Target, the nitrogen fixation protein NifZ from Arthrobacter (possibly a single domain of it): MPLKAKDRVIAHSDIKNQGKTIVKRGDRGVVVSANGSWGKSYVVAFVPSEAADGYPVLVEAVAEDQITPG

Starting design, a 91-residue minibinder: NVSLSESEEEAEDRILDLIVEVFEQIAEELLERRGSSPETVERLLIRLAREIRDMMIARARDEAQRRIVERLAERIIRRVREMIAYYAANQ

Co-folded model of the target and the binder:
């Protein structure tokens, strides 16, 4: 089923920005919005699993295969 | 008496409620962590609200949309502060 805003998700793999891992596989997140004209992409706020980097990470172009329902 | 303004206000209210629900879920995750404090979680959520504001500003078509986004961000931050005050009072 398509994901929608407020859906809880889990990162299926590490997500990188410019070579830096910004979300680790297994991090929980919440879908903020669903975007995309060619396929599903999402804006997701991820919550890091460790306290050392505890602030939420907003990722603007998450592909459906980068997340699973959680 | 202002049908178009009410439609825009209704859409803004729905978006606000949606984002606040997202923030409530994130707050629950953060508050469950060992060593967390309501004050720290509030700061992190306000930072997130500003990141969402910036994302929406980058997509705004004109000044009217930018003003709506700024107002929405202020409303989100107020709701975050209220939410955290509630959690702190009910510890």
């Amino acid at each position: 089923m398509p994901l929608k805003a407020k859906d809880r998700v889990i990162a299926h793999s590490d997500i990188k920005n410019q070579g830096k891992t910004i979300v680790k596989r297994g991090d929980r997140g919440v879908v903020v919005s669903a975007n995309g004209s060619w396929g599903k992409s999402y804006v997701v706020a991820f919550v890091p699993s460790e306290a050392a980097d505890g602030y939420p990470v907003l990722v603007e172009a998450v592909a459906e295969d980068q997340i699973t329902p959680g | 008496n202002v049908s178009l303004s009410e439609s825009e206000e209704e859409a803004e209210d729905r978006i606000l409620d949606l984002i606040v629900e997202v923030f409530e879920q994130i707050a629950e995750e953060l508050l469950e962590r060992r060593g967390s404090s309501p004050e720290t979680v509030e700061r992190l959520l306000i930072r997130l609200a500003r990141e969402i504001r910036d994302m929406m500003i980058a997509r705004a078509r004109d000044e009217a949309q930018r003003r709506i986004v700024e107002r929405l961000a202020e409303r989100i931050i107020r709701r975050v502060r209220e939410m955290i005050a509630y959690y702190a009072a009910n510890q």

The site on NifZ combined a hydrophobic strand surface (Val30, Val32, Val43, Ala45, Val47, Leu58), the basic residues Lys6, Arg8 and Arg28, and a loop running from Pro48 to Pro56. Binder helix 1 lay along the basic residues and neighbouring valines, while helix 2 reached across the target's Tyr55, Pro56, Leu58 and Glu60. All structures and changes in binding were computed, and none was checked by experiment.

## Candidate 1

The pair p.Leu48His/p.Ile52Val was predicted to diminish binding greatly. In helix 2, Leu48 had rested on the target's Ala45, Pro56 and Leu58, and Ile52 on the same Leu58. The candidate could not be placed reliably on NifZ. A polar ring and a shorter side chain may together have covered this hydrophobic patch poorly.

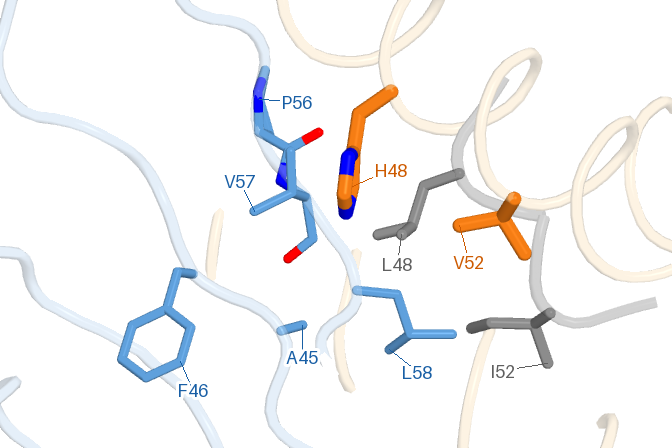
The p.Leu48His/p.Ile52Val swaps near target Ala45, Pro56 and Leu58, with old side chains in gray, new ones in orange and target residues in blue. In every panel, a dashed line is a polar contact in that particular model; the discussion ignores those that don't recur across predictions.

## Candidate 2

With p.Arg33Tyr/p.Leu48Val, the design was expected to be a much weaker binder. Arg33, in the loop after helix 1, had hydrogen-bonded to the backbone of target Pro48, whereas tyrosine found no lasting partner. Val48 still reached target Pro56 but no longer Ala45 or Leu58. Lost hydrophobic coverage was a plausible cause, though neither swap was tested alone.

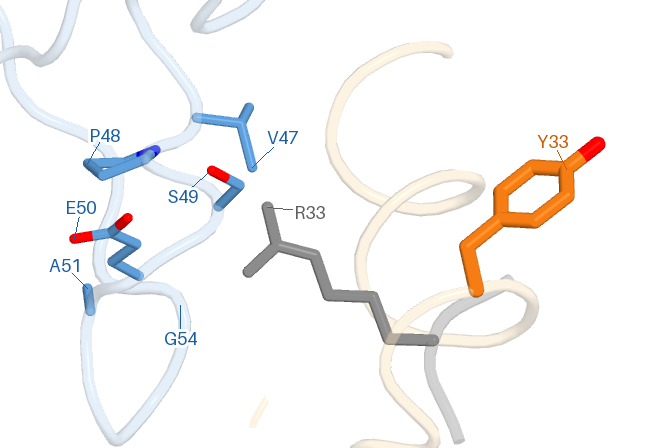
The p.Arg33Tyr swap beside target Val47, Pro48 and Ser49.

## Candidate 3

The swaps p.Val22Trp/p.Arg33Trp were expected to hurt severely. Val22 of helix 1 had nestled against the target's Lys6, Val30 and Val32, and Arg33 had bonded to the target backbone. No dependable binding arrangement emerged, so crowding by the bulky tryptophans remained only an inference.

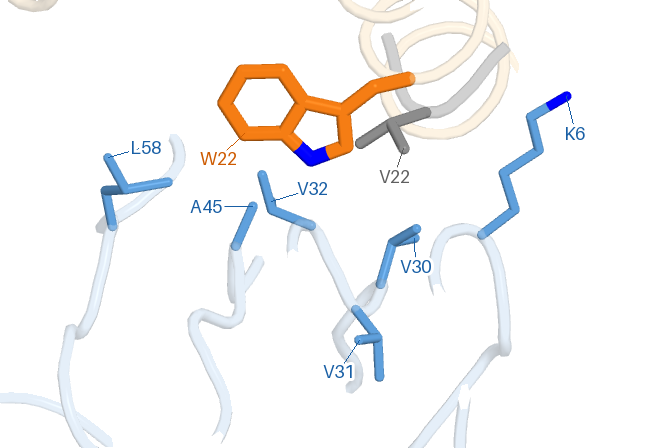
The p.Val22Trp swap among target Lys6, Val30 and Val32.

## Candidate 4

The combination p.Glu21Arg/p.Arg33Gln/p.Leu44Val was predicted to be harmful. Arg21 still lay against target Lys6 but could not form glutamate's salt bridge, and Gln33 only grazed target Arg28 instead of bonding to the Pro48 backbone. Val44 in helix 2 kept leucine's contact with target Tyr55 and added Pro56. The lost polar links may have outweighed the added packing.

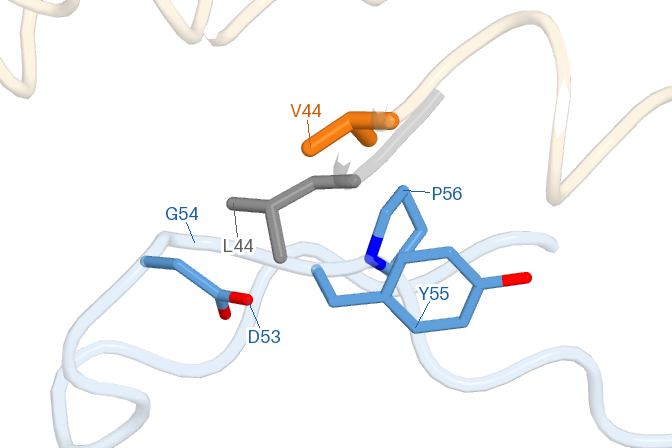
The p.Leu44Val swap beside target Tyr55 and Pro56.

## Candidate 5

The single swap p.Gln25Leu was predicted to boost binding. Gln25 of helix 1 had hydrogen-bonded to target Arg8 and the Lys6 backbone while touching Val30. Leucine gave up those bonds and lay against all three residues. The long carbon chains of lysine and arginine can form a nonpolar surface with a neighbouring valine, which probably suited leucine better. The gain came even though binder Arg33 lost its backbone hydrogen bond, and this candidate became the baseline.

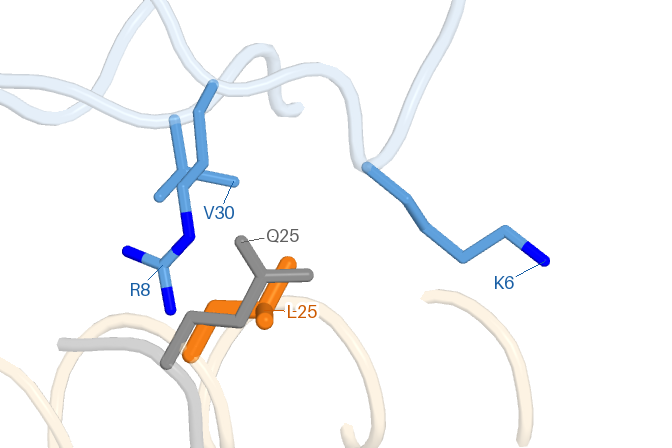
The p.Gln25Leu swap against target Lys6, Arg8 and Val30.

## Candidate 6

A weaker binder was expected from p.Glu29Asp/p.Arg47Lys, although both swaps preserved charge. Glu29 of helix 1 had leaned on target Val47, while the shorter aspartate merely brushed Val47, Arg8 and Arg28. In helix 2, Lys47 lay against target Tyr55 as arginine had. Reduced contact at position 29 may have contributed, but its effect was not isolated.

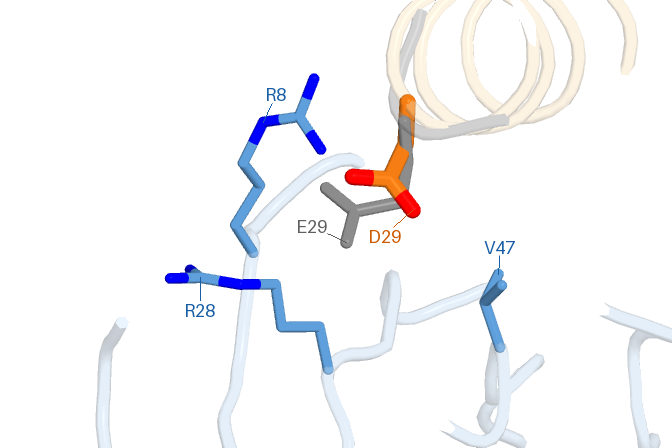
The p.Glu29Asp swap near target Arg8, Arg28 and Val47.

## Candidate 7

The set p.Leu18Met/p.Glu29Arg/p.Leu48Asn was predicted to be harmless, with no gain, and the baseline stayed. The binder shifted on NifZ. Met18 touched target Lys6 and Val32 rather than Ala5 and Lys6. Arg29 kept target Val47 and added Ser49 and Arg28, despite sharing the latter's charge. Asn48 left the hydrophobic patch, touching target Tyr55 and hydrogen-bonding to the Asp53 backbone. The altered placement may explain why losing Leu48 was tolerated here.

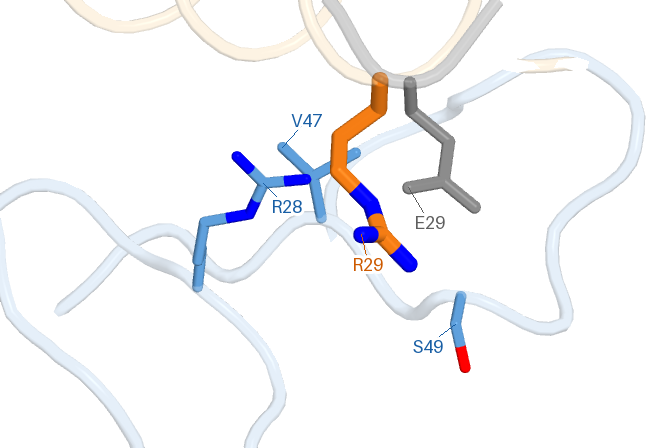
The p.Glu29Arg swap near target Arg28, Val47 and Ser49, with the old binder laid onto the new pose.

## Candidate 8

The design carrying p.Leu30Ile/p.Leu44Asn was expected to be a stronger binder, and it replaced the baseline. Ile30, in helix 1, retained leucine's contact with target Val47 and added Gly54. Where Leu44 had touched only target Tyr55, asparagine also reached Pro56 and hydrogen-bonded to the Asp53 backbone. Binder Arg33 gained a bond to the backbone of target Val47. Exposed loop backbone offers partners for a small amide, so a closer fit there was a likely reason, with credit belonging to the pair.

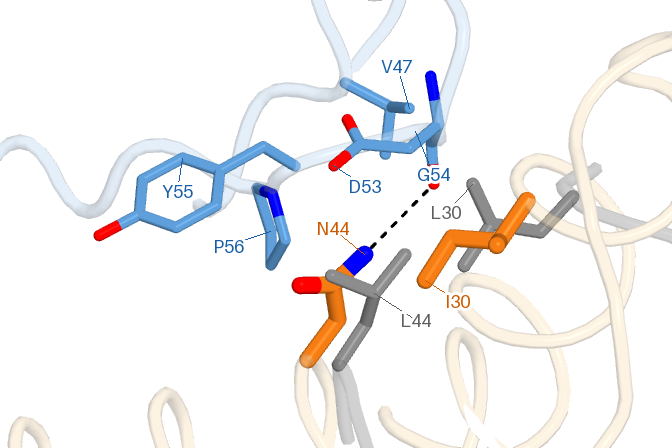
The p.Leu44Asn/p.Leu30Ile swaps around target Val47, Asp53, Gly54, Tyr55 and Pro56.

## Candidate 9

The swaps p.Ser36Val/p.Glu63Pro/p.Ala64Arg were expected to help and were carried forward. Ser36, in the loop between helices 1 and 2, had made no stable contact, whereas valine settled against target Asp53 as binder Thr40 lost touch with it. Positions 63 and 64 in helix 3 stayed clear of NifZ before and after. Valine's contact may have mattered, but an effect through the binder's own fold could not be excluded.

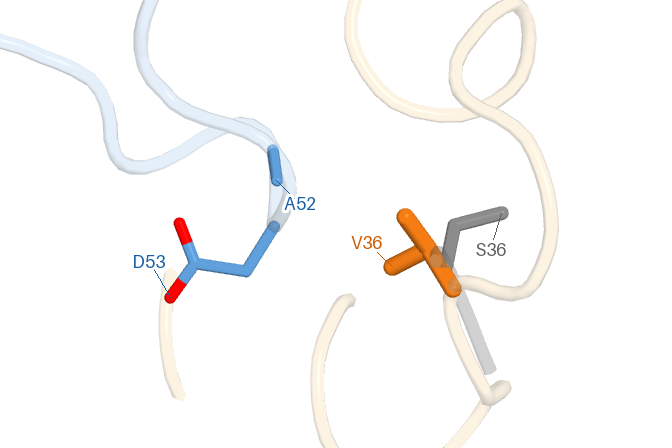
The p.Ser36Val swap beside target Ala52 and Asp53.

## Candidate 10

Predicted binding was essentially unchanged by p.Ala88Lys, which was not kept. Neither alanine nor lysine at this helix 3 position engaged the target, so the added charge had no evident partner there.

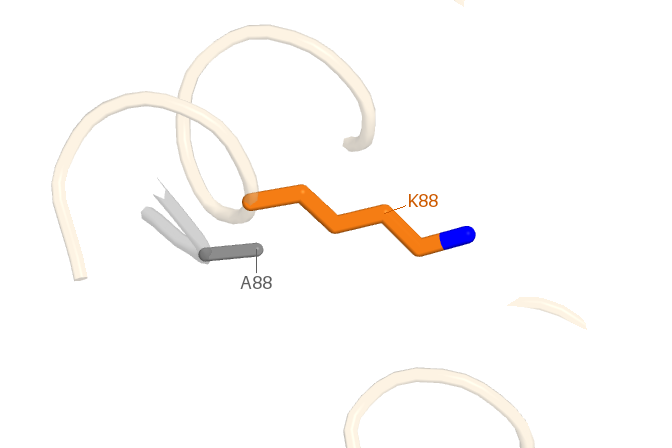
The p.Ala88Lys swap, with no target residue close enough to be drawn.

## Candidate 11

Together, p.Asp13Arg/p.Leu18Thr/p.Ile19Leu/p.Val20Ala were predicted to be helpful, giving a new baseline. All lay in helix 1. Thr18 kept leucine's contact with target Lys6 but not Ala5, Leu19 came just within reach of target Val32, and positions 13 and 20 remained off the interface. Farther away, binder Arg33 gained target Ser49 and Gly54, and binder Thr40 returned to target Asp53. The swapped residues' own contacts did not explain the gain, which may have reflected how the binder was seated.

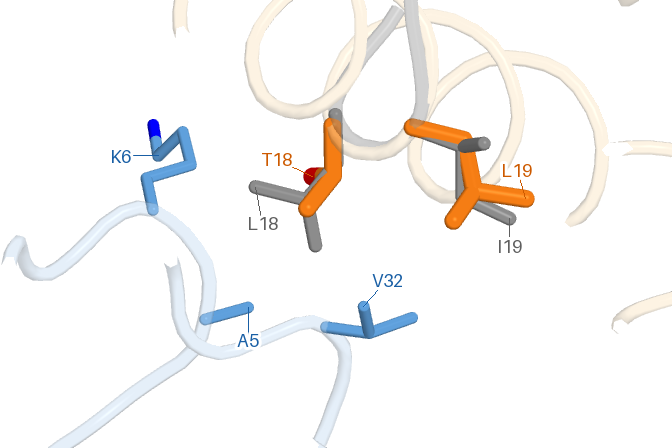
The p.Leu18Thr/p.Ile19Leu swaps near target Ala5, Lys6 and Val32.

## Candidate 12

The swap p.Ser3Val was expected neither to help nor to hurt, and was set aside. In the binder's N-terminal loop, neither the polar nor the nonpolar side chain held a contact with NifZ.

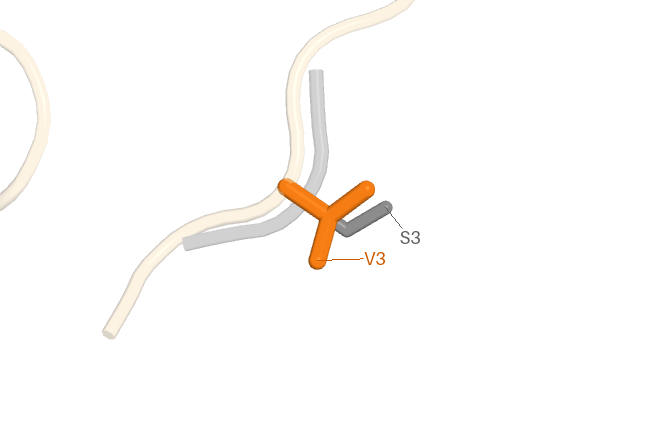
The p.Ser3Val swap, with no target residue near enough to show.

## Candidate 13

The set p.Glu21Arg/p.Glu28Leu/p.Glu29Asn/p.Glu32Arg was predicted to leave binding about the same and was not adopted. These helix 1 glutamates had formed salt bridges with the target's Lys6, Arg8 and Arg28, and all were lost. Leu28 had no lasting contact, and Arg21 and Arg32 brought positive charge near target Arg8 and Arg28, respectively. However, Arg21 still lay against target Lys6, and Asn29 against target Arg28 and Val47. This suggested that packing mattered more than charge pairing along this edge.

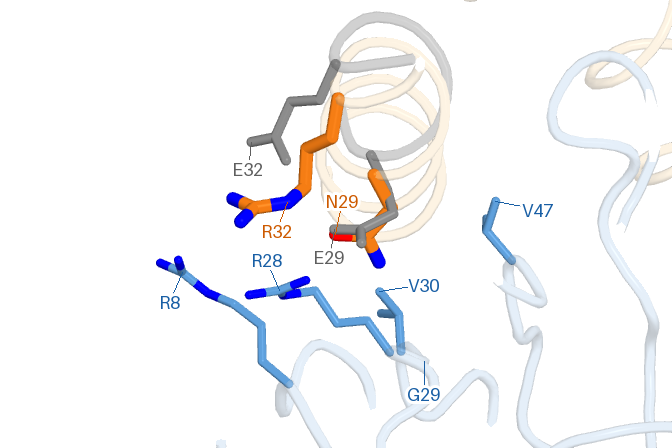
The p.Glu29Asn/p.Glu32Arg swaps near target Arg8, Arg28 and Val47.

## Candidate 14

No real change in binding was expected from p.Arg61Lys, and the baseline stood. The swap preserved positive charge in the loop between helices 2 and 3, where neither residue engaged NifZ.

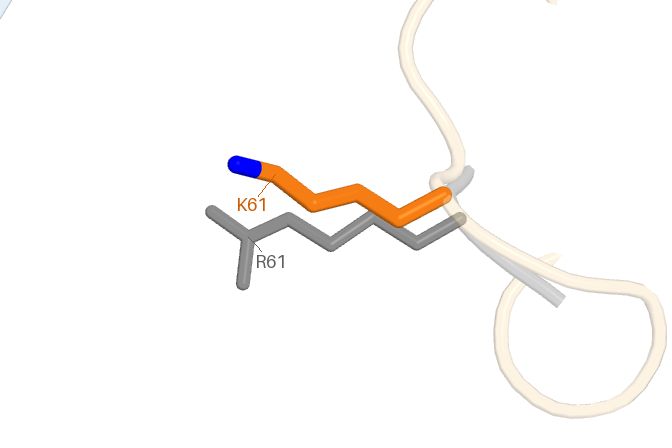
The p.Arg61Lys swap, with no target residue within drawing range.

## Candidate 15

The pair p.Ser3Val/p.Tyr86Gly was predicted to be neutral and was not retained. Neither position had a stable target contact before or after. Glycine generally destabilises helices, but replacing the aromatic ring in helix 3 had no apparent consequence for the modelled interface.

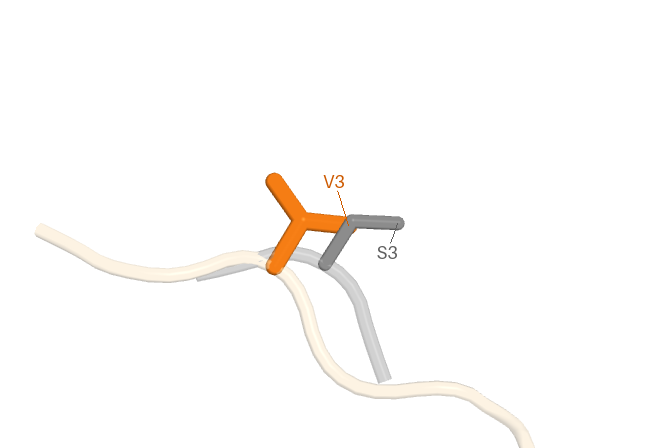
The p.Ser3Val swap, again with no target residue close enough to appear.

## Candidate 16

With p.Arg47Met, the design was expected to bind about as well as the baseline, which remained in place. Arg47 had lain against target Tyr55 and hydrogen-bonded to it, while methionine scarcely reached it. Binder Asn44 gained a bond to the backbone of target Gly54, and binder Arg33 and Thr40 lost some loop contacts. The arginine's interaction therefore appeared dispensable, or was offset by this rearrangement.

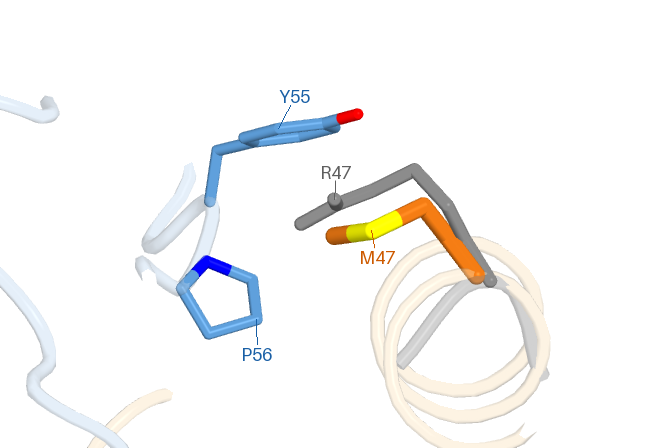
The p.Arg47Met swap beside target Tyr55 and Pro56.

## Candidate 17

The swaps p.Glu32Lys/p.Val36Thr/p.Glu51Lys were predicted to make little difference and were not carried forward. Lys32 replaced a salt bridge to target Arg28 with a nearby like charge, and Thr36 touched target Asp53 more lightly than valine had. Position 51 in helix 2 only skimmed target Leu58 with either charge. These contacts were probably too peripheral to matter much.

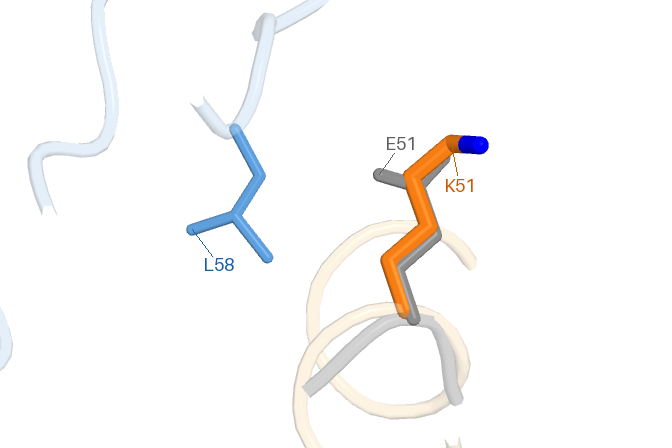
The p.Glu51Lys swap near target Leu58.

## The final design

The best design was candidate 11, which accumulated the swaps of candidates 5, 8, 9 and 11. It was expected to be a much stronger binder than the starting design, and its interface was modelled with confidence.

Final sequence: NVSLSESEEEAERRILDTLAEVFELIAEEILERRGVSPETVERNLIRLAREIRDMMIARARDPRQRRIVERLAERIIRRVREMIAYYAANQ

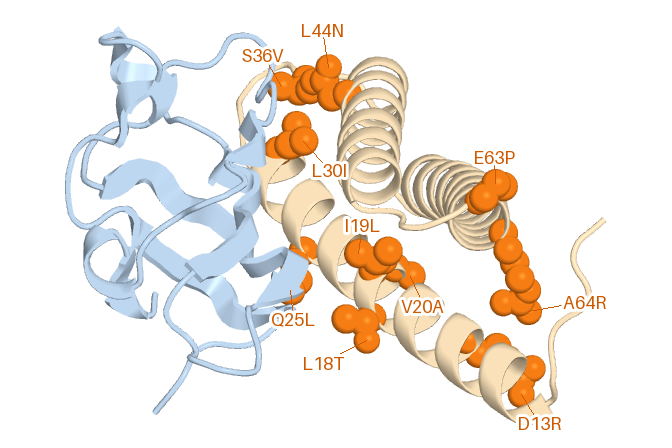
The whole final complex, with the target in pale blue, the binder in pale orange and side chains that differ from the start as orange spheres.

## What the predictions favored on NifZ

The predictions favored a hydrophobic centre of medium-sized aliphatic side chains. Binder Val22, Leu25 and Ile26 covered target Val30 and its neighbours, while Leu48, Ile52 and Met55 covered the surface formed by the target's Ala45, Pro56, Leu58 and Val43. Leucine rather than glutamine at position 25 was the only gain traced to a single swap.

Against the target loop, the favored arrangement mixed close packing by binder Ile30 and Val36 with backbone hydrogen bonds from binder Arg33 and Asn44, although these residues were only tested in combinations. Binder glutamates 21, 28, 29 and 32 complemented the basic edge of NifZ but could be replaced together without predicted loss, and binder Arg47 was also replaceable. The salt bridge from binder Arg59 to target Glu60 went untested.

The predictions argued against tryptophan at binder position 22, histidine or valine at 48, valine at 52, replacing Arg33, and aspartate at 29. Each appeared alongside other swaps, so these were cautions rather than individual verdicts, and asparagine at 48 was tolerated when the binder shifted. Candidates that changed only positions away from the interface brought no predicted benefit.